The target was 8-oxo-dGTP diphosphatase from Sporomusaceae.

Target sequence: MKQVTAALLLKEGKILIARRPENDDLANCWEFPGGKIEEGETPEACLIREMKEELNIDVNIGSFFVESIFHYQQGTIQLLSYWITWHSGELKPIVHSEVAWVDRDELINYEFAPADIPIVKRLLVTDFFNKMD

Starting minibinder sequence: SRPLRILLRHLRTGPYNPEIQAELVKRFLERYGGRLTEAQRRELEEIRRRLEAAAREIRKRLGIPPDAPRQ

Folding the sequences together gives this model.
């Protein structure tokens, strides 16, 4: 089972979502930014590394939100989502084709990768603008 | 239509949770209801009502008050 992180980057009541590039599996689907947890790496360390690599930002890791376990034909992934906040760096999509800042009600406008859909559904019942620090 | 296709994909993906699924349909109707045919709106409202009823039955069987926060 492959362990993967997902960032719920909260800013001013909105969450960042990112579109997968055309030449990727699940091309043009949206996702919460993150990546595979490497051997010996914590989910938190993975998120810090991935946010720098993918978006050029430094972040603070907040609380765990929800797990999504999804069974693809190629294997099972465990997607671990965390609230994060941006503290420095200039946000720049390095690997994704585009990014968007969305409120809760806008999430239904985006076609998400299958593993991200349970996170989306849980966010729709969560009042996350009260989670700003 | 594309928004409806996305909704249906989201409804059928991941674990069954009628409370969350009902909320998803409700929010979709609030945002896109004006773009739907009357028949499509009625069908989605019926789906929402059935999901809400299922959610109430599950909470009842688990002893959860109907106004308790969702898990």

Nothing was measured at the bench, and all structures and effects on binding were computed.

The first candidate, P3A, left predicted binding unchanged. The edit exchanged proline for alanine near the start of the binder's first helix. Neither version could be placed reliably on the target, so there were no contacts to compare, and the starting design remained the current lead.

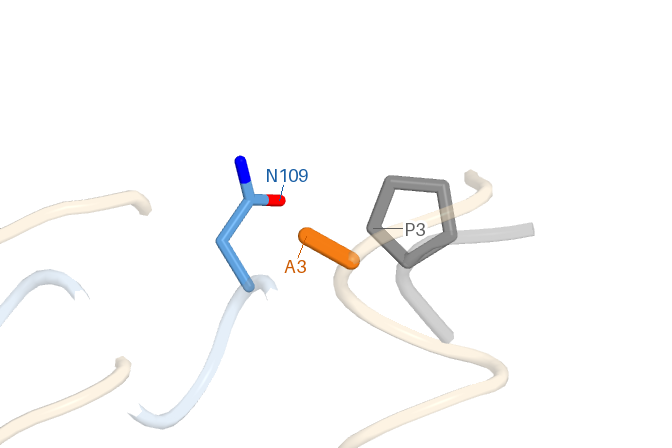
The P3A edit near target Asn109, with the old side chain in gray, the new one in orange and target residues in blue. These views use one predicted model apiece and draw its polar contacts as dashes; a bond that most other predictions lack is treated as absent in the text.

F28N, in the second helix, was predicted to weaken binding. A large aromatic side chain gave way to a small polar one that is less suited to helices. With no dependable binding mode before or after, the cause could not be traced to any contact.

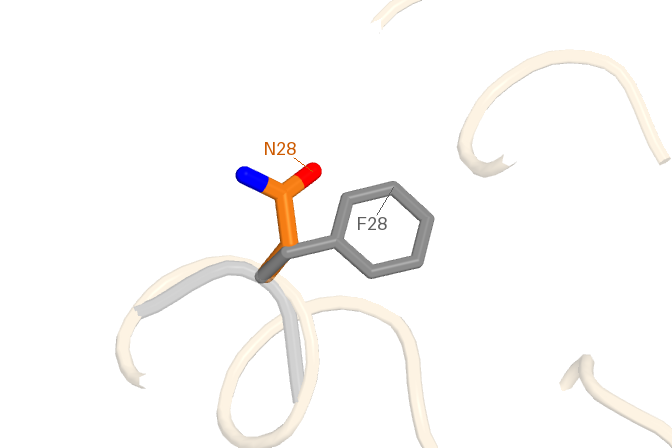
The F28N edit, with the old binder laid onto the new pose and no target residue close enough to be drawn.

With R9N, predicted binding was reduced. The edit removed a long, positively charged side chain from the first helix, but the binder's placement was still uncertain and offered no explanation. The starting design was kept.

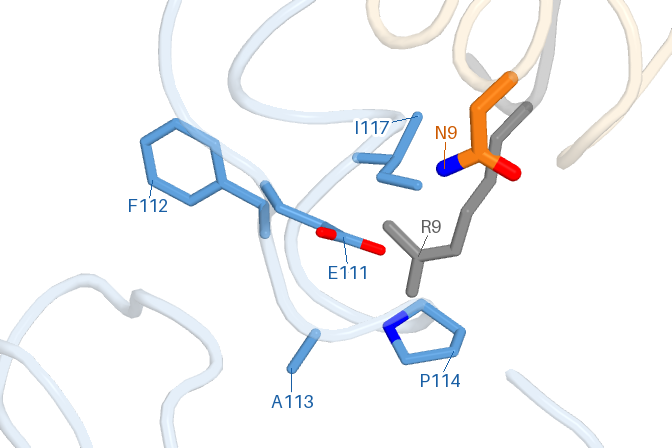
The R9N edit with target Glu111, Phe112, Ala113, Pro114 and Ile117.

R27W, in the second helix, improved predicted binding. Where the arginine design had no defined position on the target, this candidate settled into one, with binder Trp27 resting against target Asp105, Ile108 and Leu124 and hydrogen bonding to Asp105. Tryptophan probably suited this site because its broad ring can cover aliphatic side chains while its NH serves a polar neighbor. The candidate became the current lead.

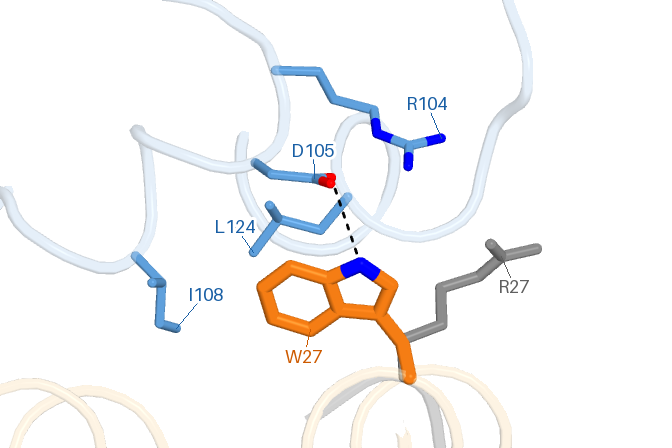
The R27W edit with target Arg104, Asp105, Ile108 and Leu124, the old binder laid onto the new pose.

After L24Q, predicted binding was much weaker. Binder Leu24, about one helical turn from Trp27, had lain against target Lys121, Leu124 and Val125, and with glutamine the complex was no longer well defined. A polar amide was presumably a poor partner for a surface formed by two aliphatic residues and the hydrocarbon stem of a lysine.

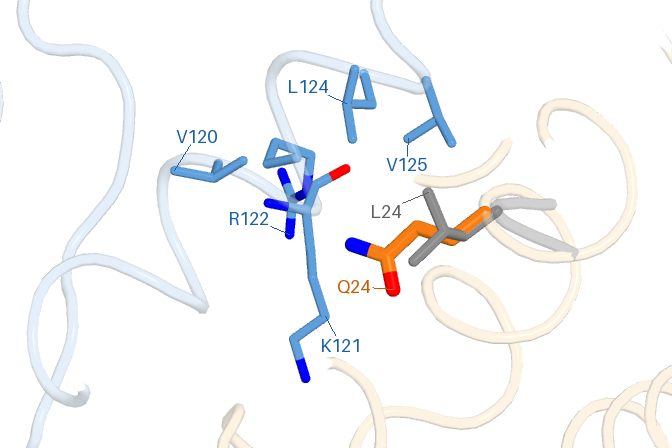
The L24Q variant laid onto the earlier pose, among target residues including Lys121, Leu124 and Val125.

H10D greatly reduced predicted binding. In the first helix, binder His10 had contacted target Ile117, Val120 and Lys121, with a hydrogen bond from its backbone to Lys121. The aspartate candidate could not be docked with any certainty. The likely cost of burying a negative charge against isoleucine and valine seemed to outweigh any attraction to the lysine.

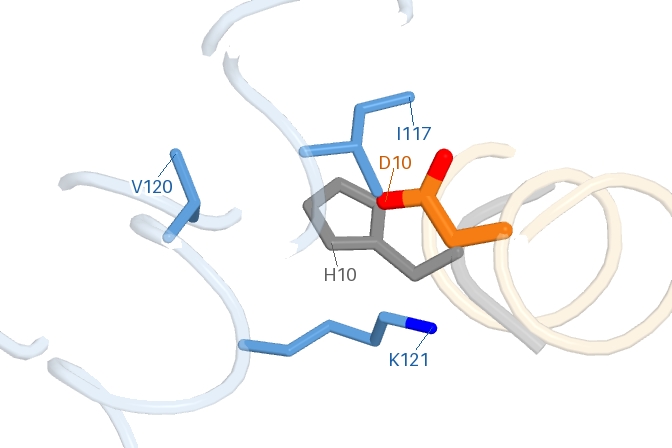
The H10D variant laid onto the earlier pose, with target Ile117, Val120 and Lys121.

R9Y was predicted to weaken binding. Like binder Arg9, the tyrosine touched target Ile117 and hydrogen bonded to the backbone of target Phe112, and it also reached Glu111. Binder Ile6 and Pro15 gained contacts with target Tyr110 and Pro118, respectively. However, binder His10 lost its packing against target Val120 and Lys121, and binder Trp27 lost its hydrogen bond to target Asp105. Accommodating the ring may have disturbed more valuable interactions than it created.

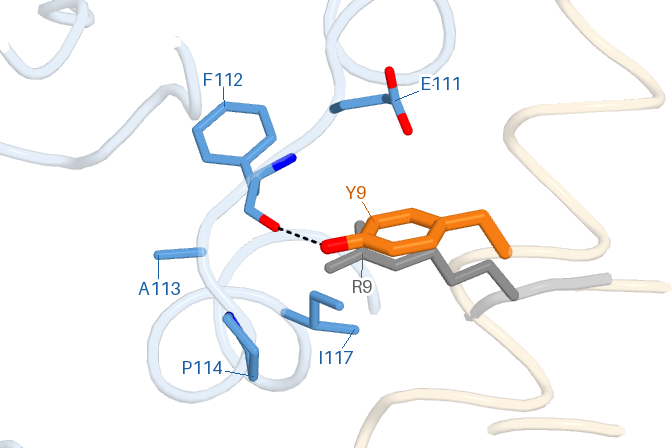
The R9Y edit beside target residues Glu111 to Pro114 and Ile117.

For R5Y, in the first helix, predicted binding was weaker. Binder Arg5 had formed a salt bridge with target Glu111, which the tyrosine only grazed. Binder Arg9 took up packing and a salt bridge with that glutamate, while binder Ile6 lost contact with it. The substitute charge pair apparently did not make up for the original arrangement.

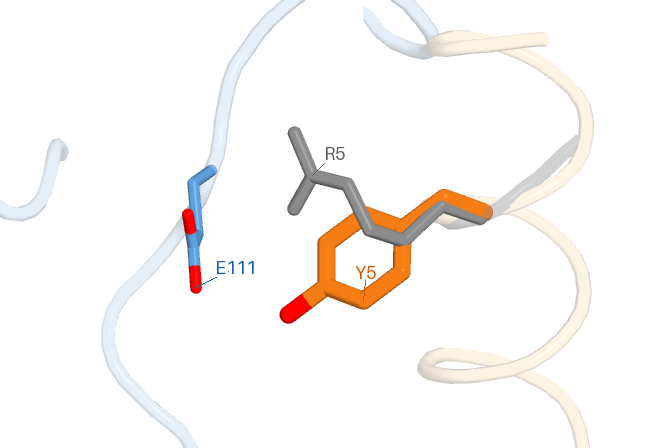
The R5Y edit next to target Glu111.

I20Y weakened predicted binding sharply. Binder Ile20, in the second helix, had fitted against target Lys121, Arg122 and Val125, whereas the tyrosine candidate had no reliable placement. One reading is that this site had room for a compact, branched side chain but not for a long ring with a polar tip.

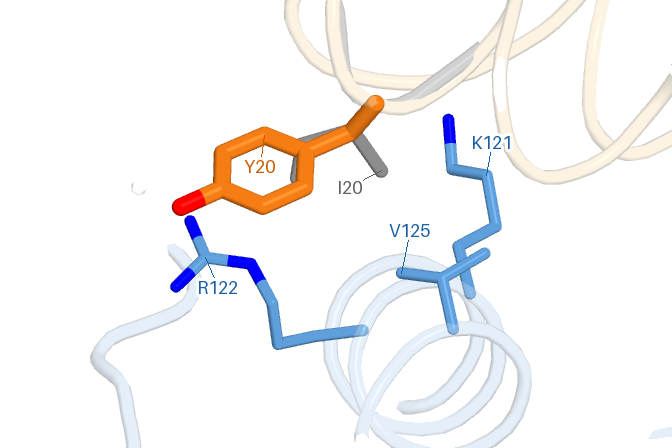
The I20Y variant laid onto the earlier pose, with target Lys121, Arg122 and Val125.

Predicted binding was reduced by W27H. The well-defined complex that had appeared with tryptophan was lost. Histidine is also aromatic and can donate a hydrogen bond, but its smaller, more polar ring probably could not span target Asp105, Ile108 and Leu124 in the same way.

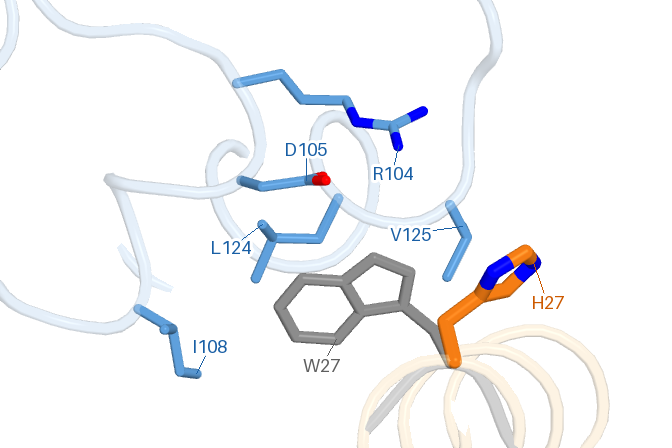
The W27H variant laid onto the earlier pose, among target residues including Asp105, Ile108 and Leu124.

R70S, in the binder's C-terminal loop, gave weaker predicted binding. Binder Arg70 had hydrogen bonded to the backbone of target Val125, although it lay near the positive charge of target Arg122. Serine made no lasting contact with the target, which suggested that the arginine's reach and hydrogen bond were worth more than relief from the repulsion.

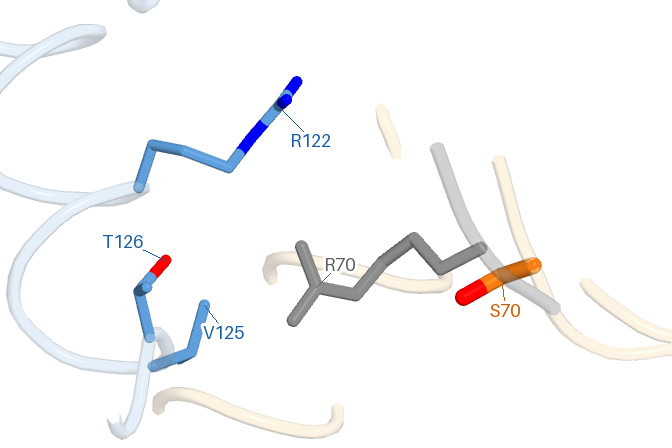
The R70S edit with target Arg122, Val125 and Thr126.

Q71Y, at the binder's C terminus, was predicted to weaken binding greatly. Binder Gln71 had only brushed target Arg122, yet with tyrosine the position of the whole binder became uncertain. So marginal a contact did not explain the size of the loss.

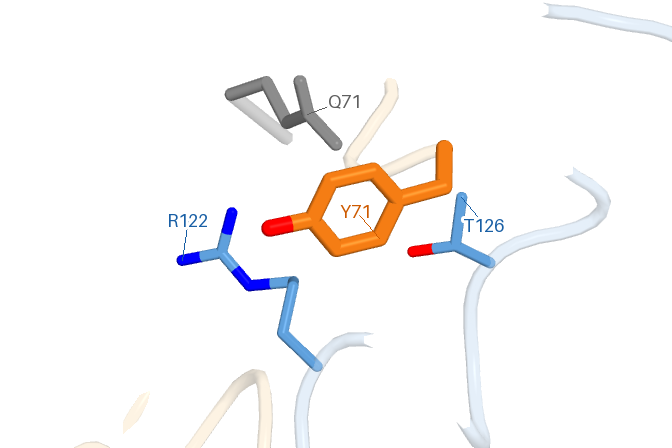
The Q71Y variant laid onto the earlier pose, with target Arg122 and Thr126.

With R31K, predicted binding was stronger. At this position in the second helix, one turn beyond binder Trp27, arginine and lysine both lay against target Asp105 and formed a salt bridge with it. A positive charge suited that acidic partner, but the contacts did not show why lysine was preferred. The current lead now carried R27W/R31K.

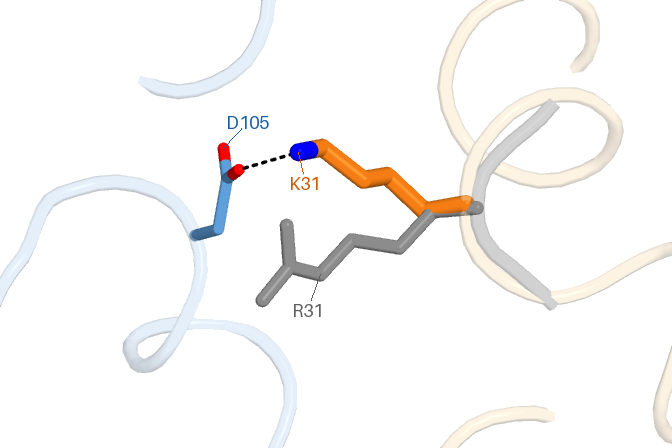
The R31K edit next to target Asp105.

E23Q reduced predicted binding. Both side chains touched target Val125 from the second helix, so the differences lay elsewhere. Binder Ile20 lost contact with target Lys121, and the hydrogen bonds from binder Arg70 and Gln71 to target Val125 and Arg122 disappeared. Binder Lys31 also came near the like-charged target Arg104. The glutamate's negative charge may have helped to position the binder against a basic stretch of the target.

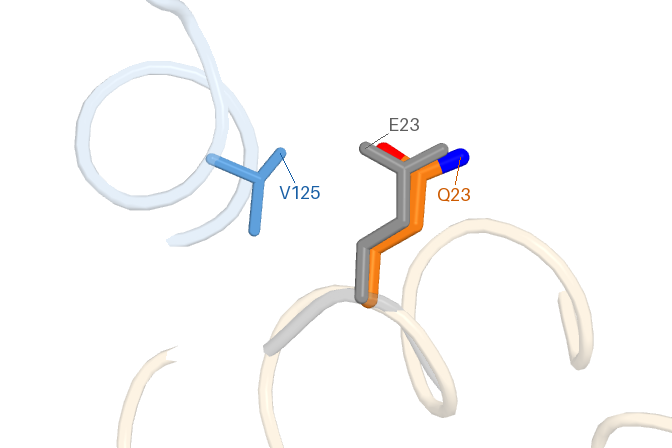
The E23Q edit next to target Val125.

R9K made predicted binding much weaker. Lysine kept the contact with target Ile117 and formed a salt bridge with target Glu111, but gave up the hydrogen bond to the Phe112 backbone. Binder Ile20 and Lys31 also lost their packing against target Lys121 and Asp105, respectively. Charge alone was evidently not enough, and tyrosine had fallen short even with the hydrogen bond, so arginine's particular shape and reach probably mattered.

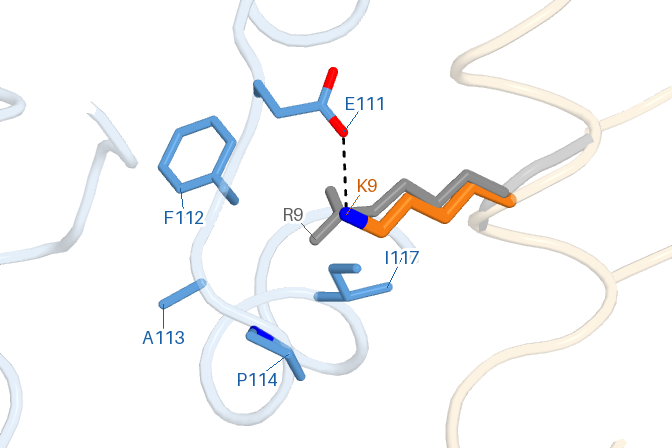
The R9K edit among target residues including Glu111, Phe112 and Ile117.

H10M was predicted to strengthen binding greatly. Methionine met the same target residues as histidine, namely Ile117, Val120 and Lys121, and kept the backbone hydrogen bond to Lys121. Binder Ile6 gained contact with target Tyr110, binder Ile20 with target Val125, and binder Gln21 hydrogen bonded to target Lys121, although binder Arg9 left target Ile117. A flexible, nonpolar side chain probably fitted this hydrophobic patch more closely, in keeping with the poor result for aspartate. The current lead became H10M/R27W/R31K.

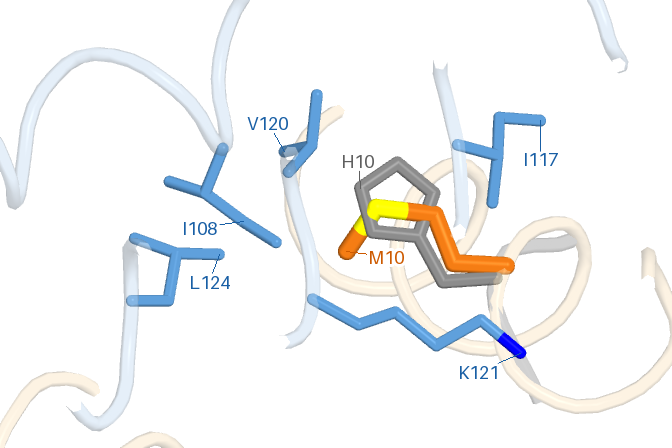
The H10M edit with target Ile108, Ile117, Val120, Lys121 and Leu124.

With W27I, predicted binding was greatly reduced. Isoleucine scarcely reached target Leu124 and retained none of tryptophan's interactions with Asp105 and Ile108. The binder shifted, so that its Pro3 and Ile6 left target Ile108 and its Arg2 lost a hydrogen bond to the backbone of target Asn109. Taken with the arginine and histidine results, this suggested that the position needed the size and mixed chemistry of the indole ring.

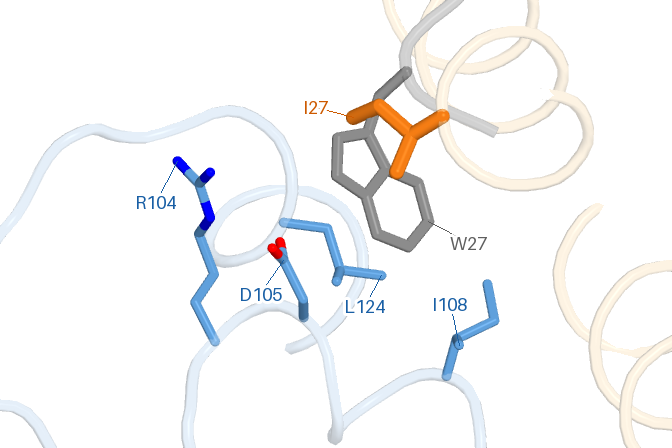
The W27I edit with target Arg104, Asp105, Ile108 and Leu124.

I6F, in the first helix, led to much weaker predicted binding. Binder Ile6 had lain along target Ile108, Asn109, Tyr110 and Glu111, whereas phenylalanine contacted Leu107, Ile108 and Leu124. Binder Arg9 and Met10 picked up target Ile117 and Leu124, respectively, but binder Pro3 and Thr13 parted from target Ile108 and Pro114, and binder Gln21 lost its hydrogen bond to target Lys121. The bulkier ring appeared to occupy a different site and unsettle the surrounding fit.

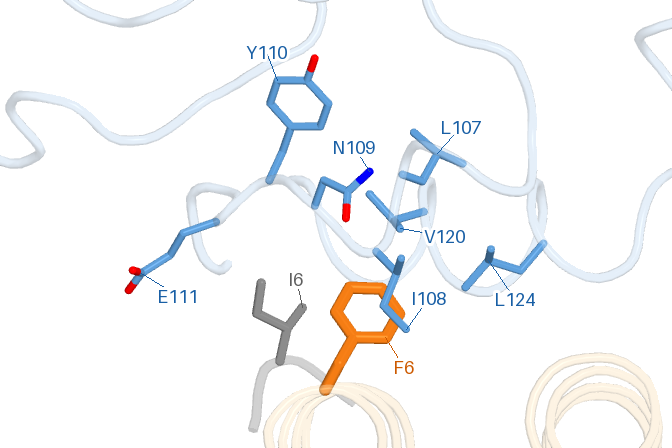
The I6F edit with target residues Leu107 to Glu111, Val120 and Leu124.

The best design overall was H10M/R27W/R31K, which had a confidently modelled interface and much stronger predicted binding than the starting design.

Final sequence: SRPLRILLRMLRTGPYNPEIQAELVKWFLEKYGGRLTEAQRRELEEIRRRLEAAAREIRKRLGIPPDAPRQ

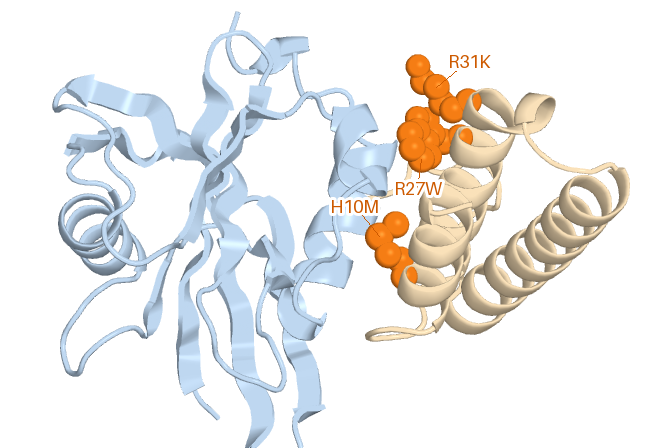
The whole final complex, with the target in pale blue, the binder in pale orange and the H10M/R27W/R31K side chains as orange spheres.

The predictions favored a binder whose two helices covered the target's hydrophobic surface at Ile108, Ile117, Val120, Leu124 and Val125, together with the stem of Lys121. On the binder, this called for tryptophan at position 27, bridging that surface and target Asp105, and a flexible, nonpolar methionine at position 10. Aliphatic side chains were preferred at Ile6, Ile20 and Leu24, though only one alternative was tried at each. In the final model, binder Pro3, Phe28 and Tyr32 added cover over target Ile108, and binder Thr13 met target Phe70, Pro114 and Ile117.

Around this core, the predictions favored positive binder residues opposite the target's acids, with Lys31 at Asp105 and Arg5 at Glu111. They also favored binder Arg9 and Arg70, which reached the target backbone, and retention of binder Glu23. The changes to avoid were a charged or amide side chain in the hydrophobic core, as tried at positions 10, 24 and 28, a smaller residue at position 27, and aromatic rings at positions 5, 6, 9, 20 and 71. Even conservative edits depended on their setting, since replacing arginine with lysine improved predicted binding at position 31 and greatly reduced it at position 9.